# Fitting an antibody to a charged helix-turn-helix protein

How do you grip a surface that mixes positive charge with greasy patches? The site considered here, on an HTH hxlR-type domain-containing protein from a Candidatus Aenigmatarchaeota archaeon, sets lysines and arginines around aromatic and aliphatic side chains. A binder has to cover the nonpolar parts without burying a charge that has no partner.

The target sequence: MRSESSKLISKMARIFGNETSLKIILSLENGKKYSFNDLKKICNACSPSVNYSLIVLLKNGVVKRIEVSGKTKRVYYELTDYGKECLKIIKKFFSIHKIR

The starting antibody Fv: VH: QVQLVQSGAEVKKPGSSVKVSCKASGGIFTDYAISWVRQAPGQGLEWMGGIDLYDGTTNYAQKFQGRVTITADESTSTAYMELSSLRSEDTAVYYCARNKGAVPEENFWGQGTLVTVSS VL: DIQMTQSPSSLSASVGDRVTITCRASQSVDVMLNWYQQKPGKAPKLLIYAADSLQSGVPSRFSGSGSGTDFTLTISSLQPEDFATYYCQQFLNGPATFGQGTKVEIK

Every structure and binding outcome below comes from computer prediction, with nothing measured. H: and L: mark the antibody's heavy and light chains, each numbered sequentially, and residues without a prefix belong to the target.

At the start, H:Asp52 and H:Asp55 form salt bridges with Lys40, H:Glu105 with Arg65, L:Asp30 with Arg14, and L:Asp52 with Lys59. Between them, H:Ala102 and several light-chain residues lie against the helix carrying Asn51, Tyr52 and Ile55. Each design mutates the best sequence so far, called the template, and is compared with it.

Design 1. The variant with H:lysine 100 to methionine is predicted to engage the target far less strongly than the template. This CDR-H3 lysine donates a hydrogen bond to the backbone of Lys73, which methionine's side chain cannot do. The variant has no reliable pose, so it is only an inference that the loop needs that bond in this setting.

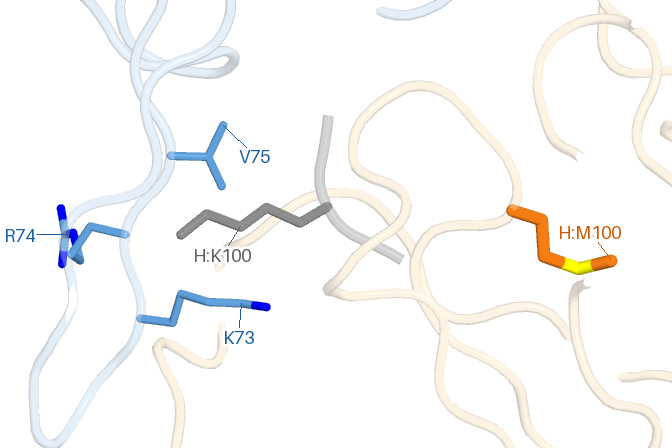
H:Lysine 100 to methionine, overlaid on the template's pose near Lys73, Arg74 and Val75, with the old side chain gray, the new one orange and the target's residues blue. Throughout, dashed lines are the polar contacts of just the one model drawn; the text follows the consensus of the predictions, so the two can differ.

Design 2. The short version for H:aspartate 31 to glutamate plus L:aspartate 52 to arginine: likely much worse binding. H:Asp31 in CDR-H1 only grazes Asn37 and Arg74, while L:Asp52 in CDR-L2 pairs with Lys59. No dependable complex emerges. Putting arginine opposite a lysine is the obvious suspect, though the two mutations are not separated.

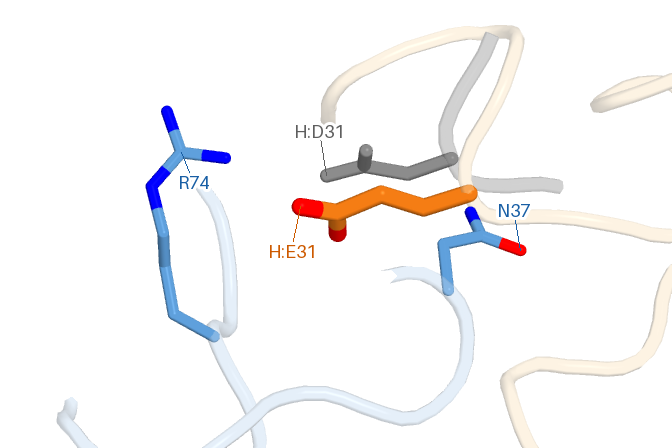
H:Aspartate 31 to glutamate, with Asn37 and Arg74.

Design 3. After H:aspartate 55 to asparagine, the binder is expected to hold the target more loosely than the template does. The CDR-H2 salt bridge to Lys40 disappears, and the asparagine merely brushes Cys46. Other contacts shuffle: H:Asp31 gains a hydrogen bond to Asn37, H:Tyr54 trades Asn37 for Lys40, and H:Val103 leaves Arg65. Since the two side chains are nearly the same shape, the charge is probably what matters.

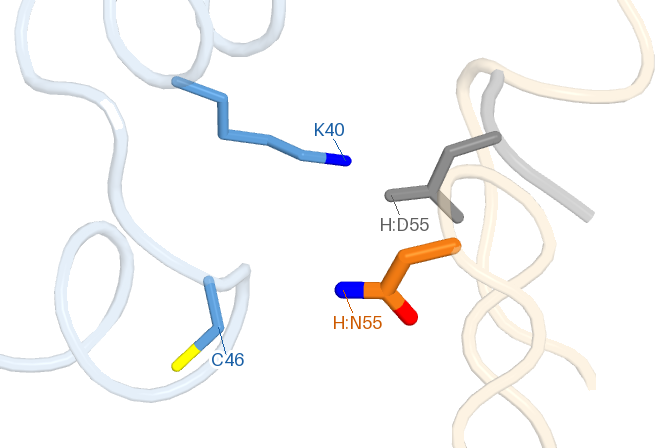
H:Aspartate 55 to asparagine, with Lys40 and Cys46.

Design 4. H:Glycine 101 to isoleucine weakens predicted affinity. The CDR-H3 glycine hardly reaches Phe36 and Asn51, whereas isoleucine packs against Phe36. H:Ile28, H:Lys100 and H:Ala102 also gain contacts, so the contacts alone do not explain the loss. A side chain branched so close to the backbone may sit awkwardly in this loop.

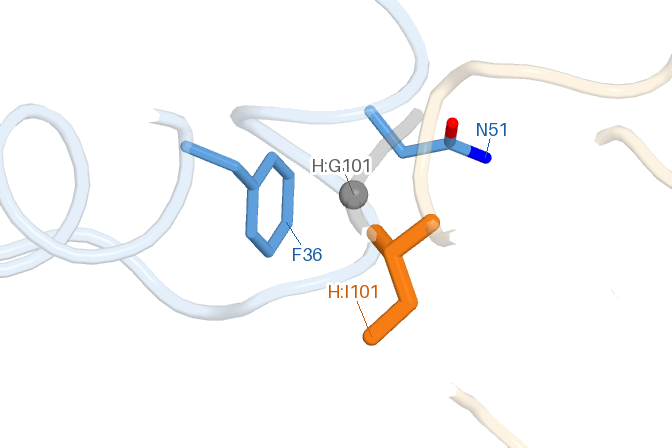
H:Glycine 101 to isoleucine, with Phe36 and Asn51.

Design 5. With H:lysine 100 to leucine, the modelled binder engages the target far less strongly than the template. Again the donor to the Lys73 backbone is gone, and again no trustworthy pose is found. Two nonpolar replacements now suggest that the starting loop relies on this polar link.

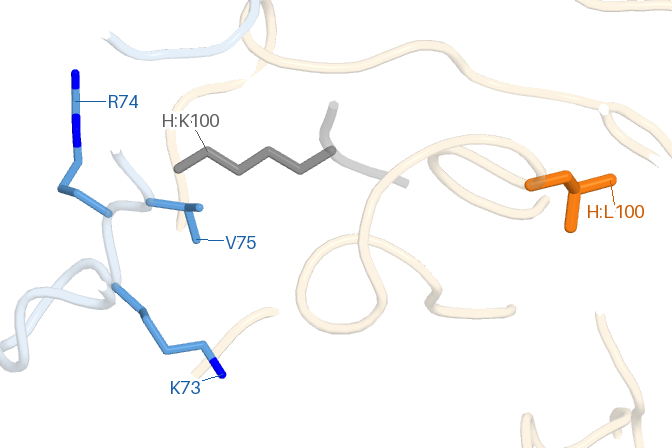
H:Lysine 100 to leucine, overlaid on the template's pose near Lys73, Arg74 and Val75.

Design 6. For H:aspartate 52 to asparagine together with H:glutamate 105 to aspartate, the likely result is much worse binding. H:Asp52 in CDR-H2 pairs with Lys40 and hydrogen-bonds to Ser47, and H:Glu105 in CDR-H3 rests on Arg65 in a salt bridge. One mutation removes a charge and the other shortens its reach. Without a credible pose, either or both could be responsible.

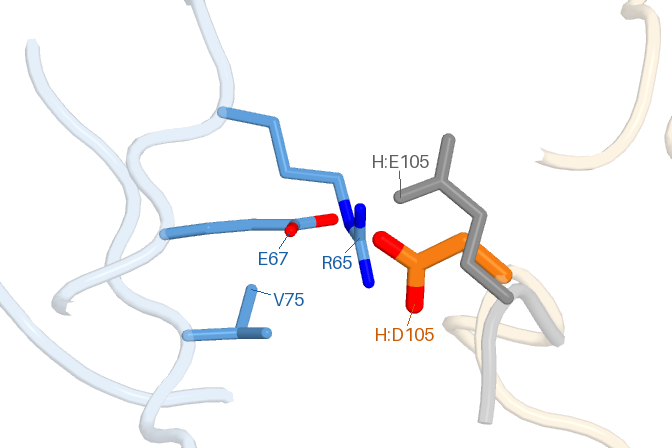
H:Glutamate 105 to aspartate, overlaid on the template's pose near Arg65, Glu67 and Val75.

Design 7. After H:glycine 101 to tyrosine and L:proline 95 to isoleucine, the binder is predicted to hold on more tightly than the template. The tyrosine lies against Phe36, Ser47 and Asn51, and H:Tyr54 gains a hydrogen bond to Lys41. A flat ring with a polar tip plausibly suits this partly aromatic, partly polar patch better than isoleucine does. L:Ile95 in CDR-L3, like the proline, makes no lasting target contact, but an indirect contribution cannot be excluded. Both mutations go into the new template.

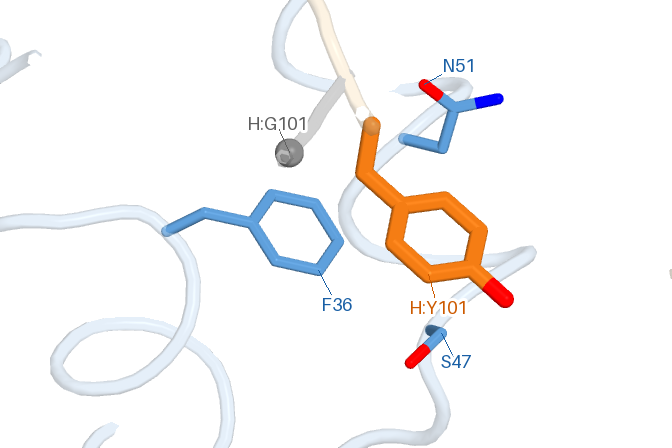
H:Glycine 101 to tyrosine, with Phe36, Ser47 and Asn51.

Design 8. Combining H:lysine 100 to tryptophan with L:methionine 32 to phenylalanine weakens computed affinity. In the current template H:Lys100 packs against Val75, a contact the tryptophan fails to keep. In CDR-L1, methionine spans Asn51, Tyr52 and Ile55, but phenylalanine reaches only the last two. The H:Tyr54 bond to Lys41 also goes. Rigid rings may fit either spot less well than flexible chains.

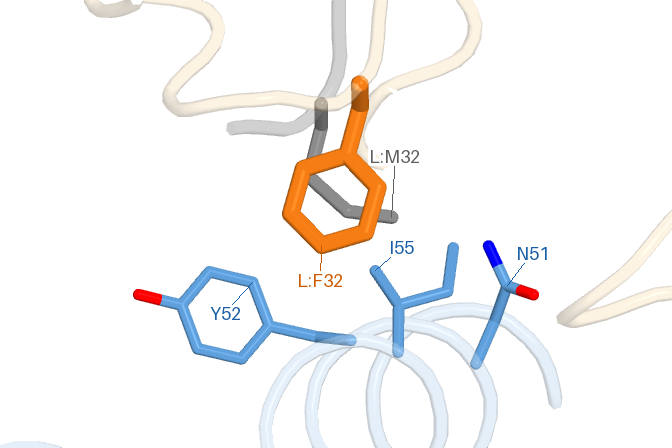
L:Methionine 32 to phenylalanine, with Asn51, Tyr52 and Ile55.

Design 9. The L:alanine 50 to proline variant is expected to engage the target far less strongly than the template. The backbone of this CDR-L2 alanine hydrogen-bonds to Lys59, as does neighbouring L:Ser53. Proline restricts backbone geometry and may distort the turn that receives the lysine, although there is no convincing pose to check.

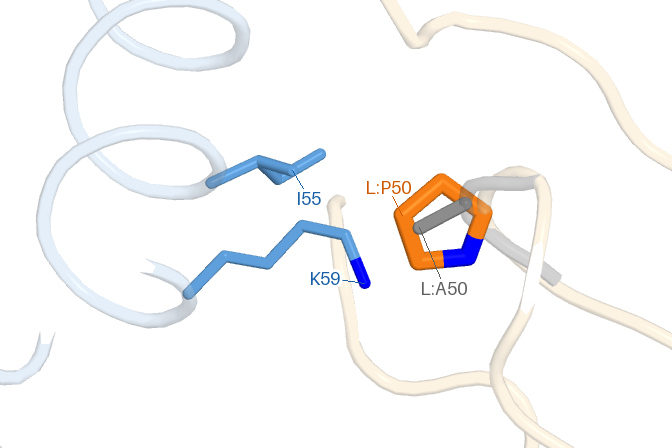
L:Alanine 50 to proline, overlaid on the template's pose near Ile55 and Lys59.

Design 10. The short version for H:aspartate 55 to asparagine plus H:tyrosine 101 to aspartate: likely much worse binding. The first mutation again gives up a bridge to Lys40. H:Asp101 still touches Phe36 and finds a salt bridge to Arg65 and a hydrogen bond to Tyr77, but abandons Ser47 and Asn51. H:Ala102 swaps its backbone bond to Asn51 for packing, and H:Glu106 pairs with Lys73. These additions apparently cannot make up for the lost ring and the lost Lys40 bridge together.

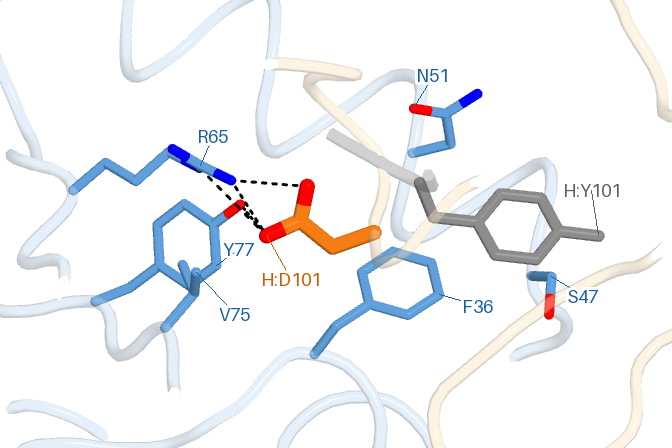
H:Tyrosine 101 to aspartate, with Phe36, Ser47, Asn51, Arg65 and Tyr77.

Design 11. After L:aspartate 52 to arginine and L:asparagine 93 to methionine, the modelled grip is far looser than the template's. The Lys59 salt bridge goes, as does a faint CDR-L3 contact with Pro48, and neither new residue settles against the target. The pose shifts, losing the hydrogen bonds from L:Ser53 to Lys59 and H:Tyr54 to Lys41. This is the second large loss involving L:Arg52, which points to the charge reversal without isolating it.

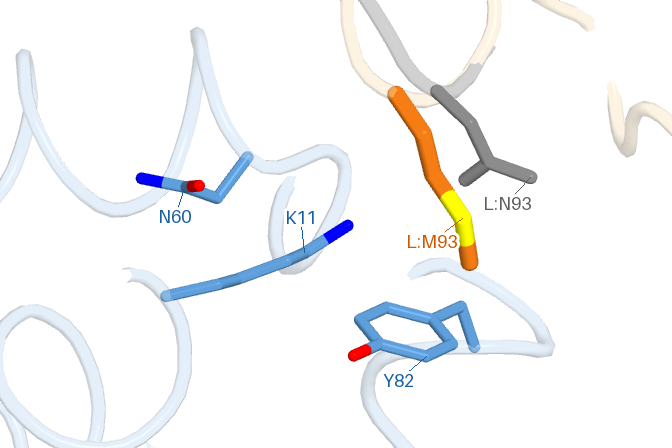
L:Asparagine 93 to methionine, with the old binder overlaid on the new pose and Lys11, Asn60 and Tyr82 drawn.

Design 12. H:Aspartate 55 to glutamine with L:methionine 32 to valine greatly weakens predicted affinity. Glutamine cannot form the salt bridge to Lys40, and valine is probably too short to cover Asn51, Tyr52 and Ile55 as methionine does. These are chemical inferences, because the variant cannot be placed with any certainty.

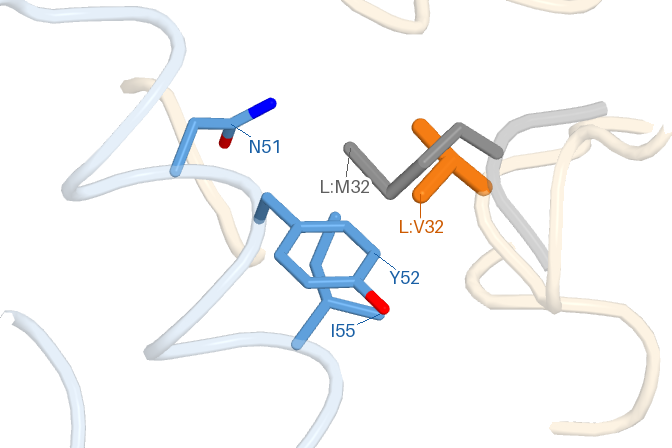
L:Methionine 32 to valine, with Asn51, Tyr52 and Ile55.

Design 13. The H:lysine 100 to methionine variant is predicted to engage the target more strongly than the template. Methionine keeps the packing against Val75, and H:Glu106 gains a salt bridge to Lys73. Why the reversal from design 1? There the lysine bonds to the Lys73 backbone, whereas after design 7 its job is packing. Methionine can plausibly do that job without bringing positive charge to a basic surface. This design becomes the template.

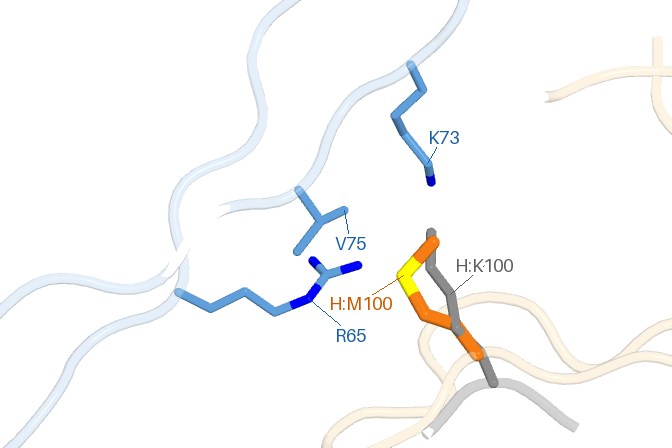
H:Lysine 100 to methionine, with Arg65, Lys73 and Val75.

Design 14. For H:isoleucine 28 to serine with H:tyrosine 101 to phenylalanine, binding is likely worse. The CDR-H1 isoleucine rests on Thr72 and Arg74, and the small serine loses both. Phenylalanine keeps Phe36 and Ser47 but drops Asn51, hinting that tyrosine's hydroxyl helps seat the ring. Either loss could account for the result.

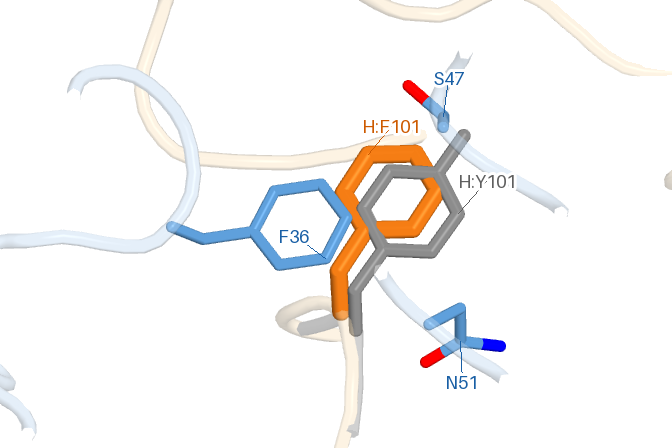
H:Tyrosine 101 to phenylalanine, with Phe36, Ser47 and Asn51.

Design 15. After H:aspartate 31 to glutamine and H:tyrosine 54 to lysine, the binder is expected to hold on far more loosely than the template. H:Gln31 skims Asn37 just as the aspartate does. H:Lys54 gives up the tyrosine's packing on Asn37 and only grazes Lys40, while H:Ile28 loses Arg74. Removing an acid and adding a base both seem ill suited to so positive a neighbourhood.

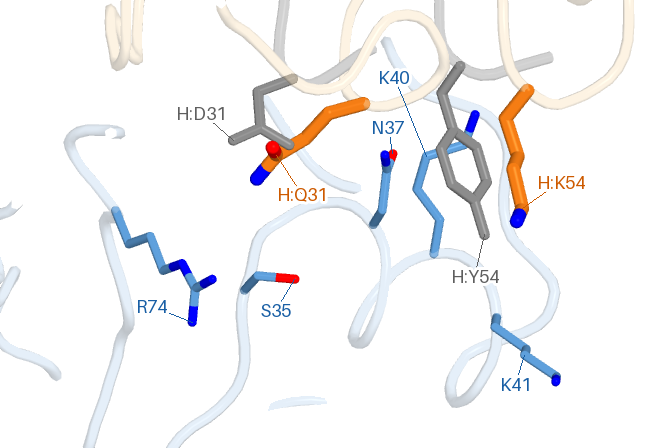
H:Tyrosine 54 to lysine and H:aspartate 31 to glutamine, with Asn37, Lys40, Lys41 and Arg74.

Design 16. L:Glycine 94 to serine leaves computed affinity about where it is. Both residues sit in CDR-L3, only just reaching Pro48. New contacts appear elsewhere, including a salt bridge from H:Asp31 to Arg74, but bring no clear gain. The position seems to tolerate a small side chain, and the mutation is not kept.

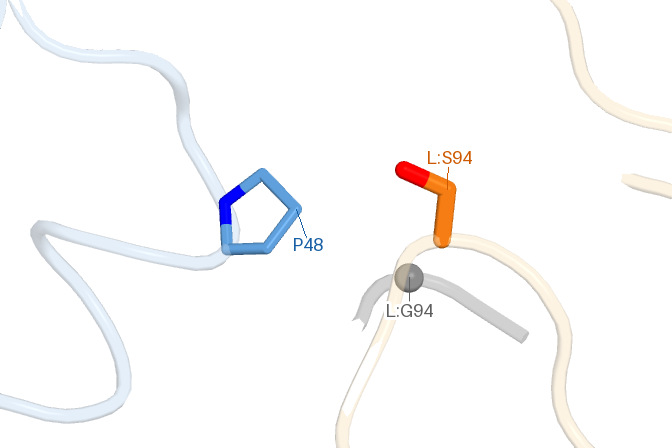
L:Glycine 94 to serine, with Pro48.

The best overall is design 13, carrying H:Met100, H:Tyr101 and L:Ile95. It has a confidently modelled interface and is predicted to bind far better than the starting antibody.

Its sequence: VH: QVQLVQSGAEVKKPGSSVKVSCKASGGIFTDYAISWVRQAPGQGLEWMGGIDLYDGTTNYAQKFQGRVTITADESTSTAYMELSSLRSEDTAVYYCARNMYAVPEENFWGQGTLVTVSS VL: DIQMTQSPSSLSASVGDRVTITCRASQSVDVMLNWYQQKPGKAPKLLIYAADSLQSGVPSRFSGSGSGTDFTLTISSLQPEDFATYYCQQFLNGIATFGQGTKVEIK

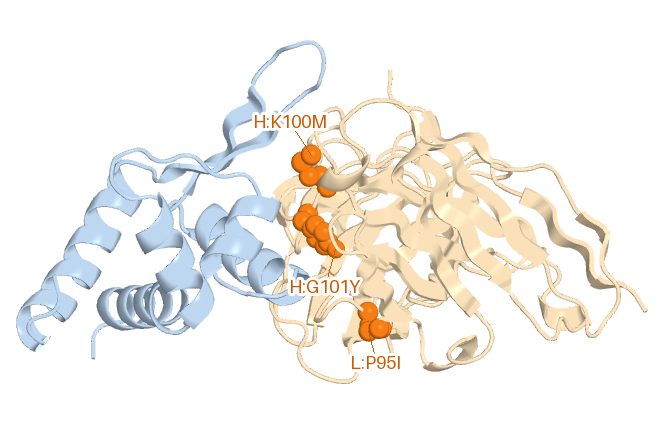
The final complex, with the target pale blue, the binder pale orange and the side chains that differ from the start as orange spheres.

So what does this target want? Around the edge, the predictions favor acids facing its basic residues: H:Asp52 and H:Asp55 for Lys40, and L:Asp52 for Lys59, supported by the L:Ala50 backbone and L:Ser53. The evidence is cleanest for H:Asp55, the only one of these acids mutated alone. L:Asp30 and H:Glu106 add bridges to Arg14 and Lys73, untested by mutation, while H:Glu105 ends up near the like charge of Glu67.

For packing, the predictions favor tyrosine at H:101 against Phe36, Ser47 and Asn51, and flexible methionine at L:32 across Asn51, Tyr52 and Ile55. H:Ile28 and H:Tyr54 look worth keeping. Methionine at H:100 is favored against Val75, but only once the design 7 mutations are in place.

The predictions argue against neutralizing the Lys40 partners, adding positive charge near Lys40 or Lys59, putting proline at L:50, or filling H:101 with isoleucine. They also caution against counting new contacts as progress, since designs here can gain them and still lose predicted affinity.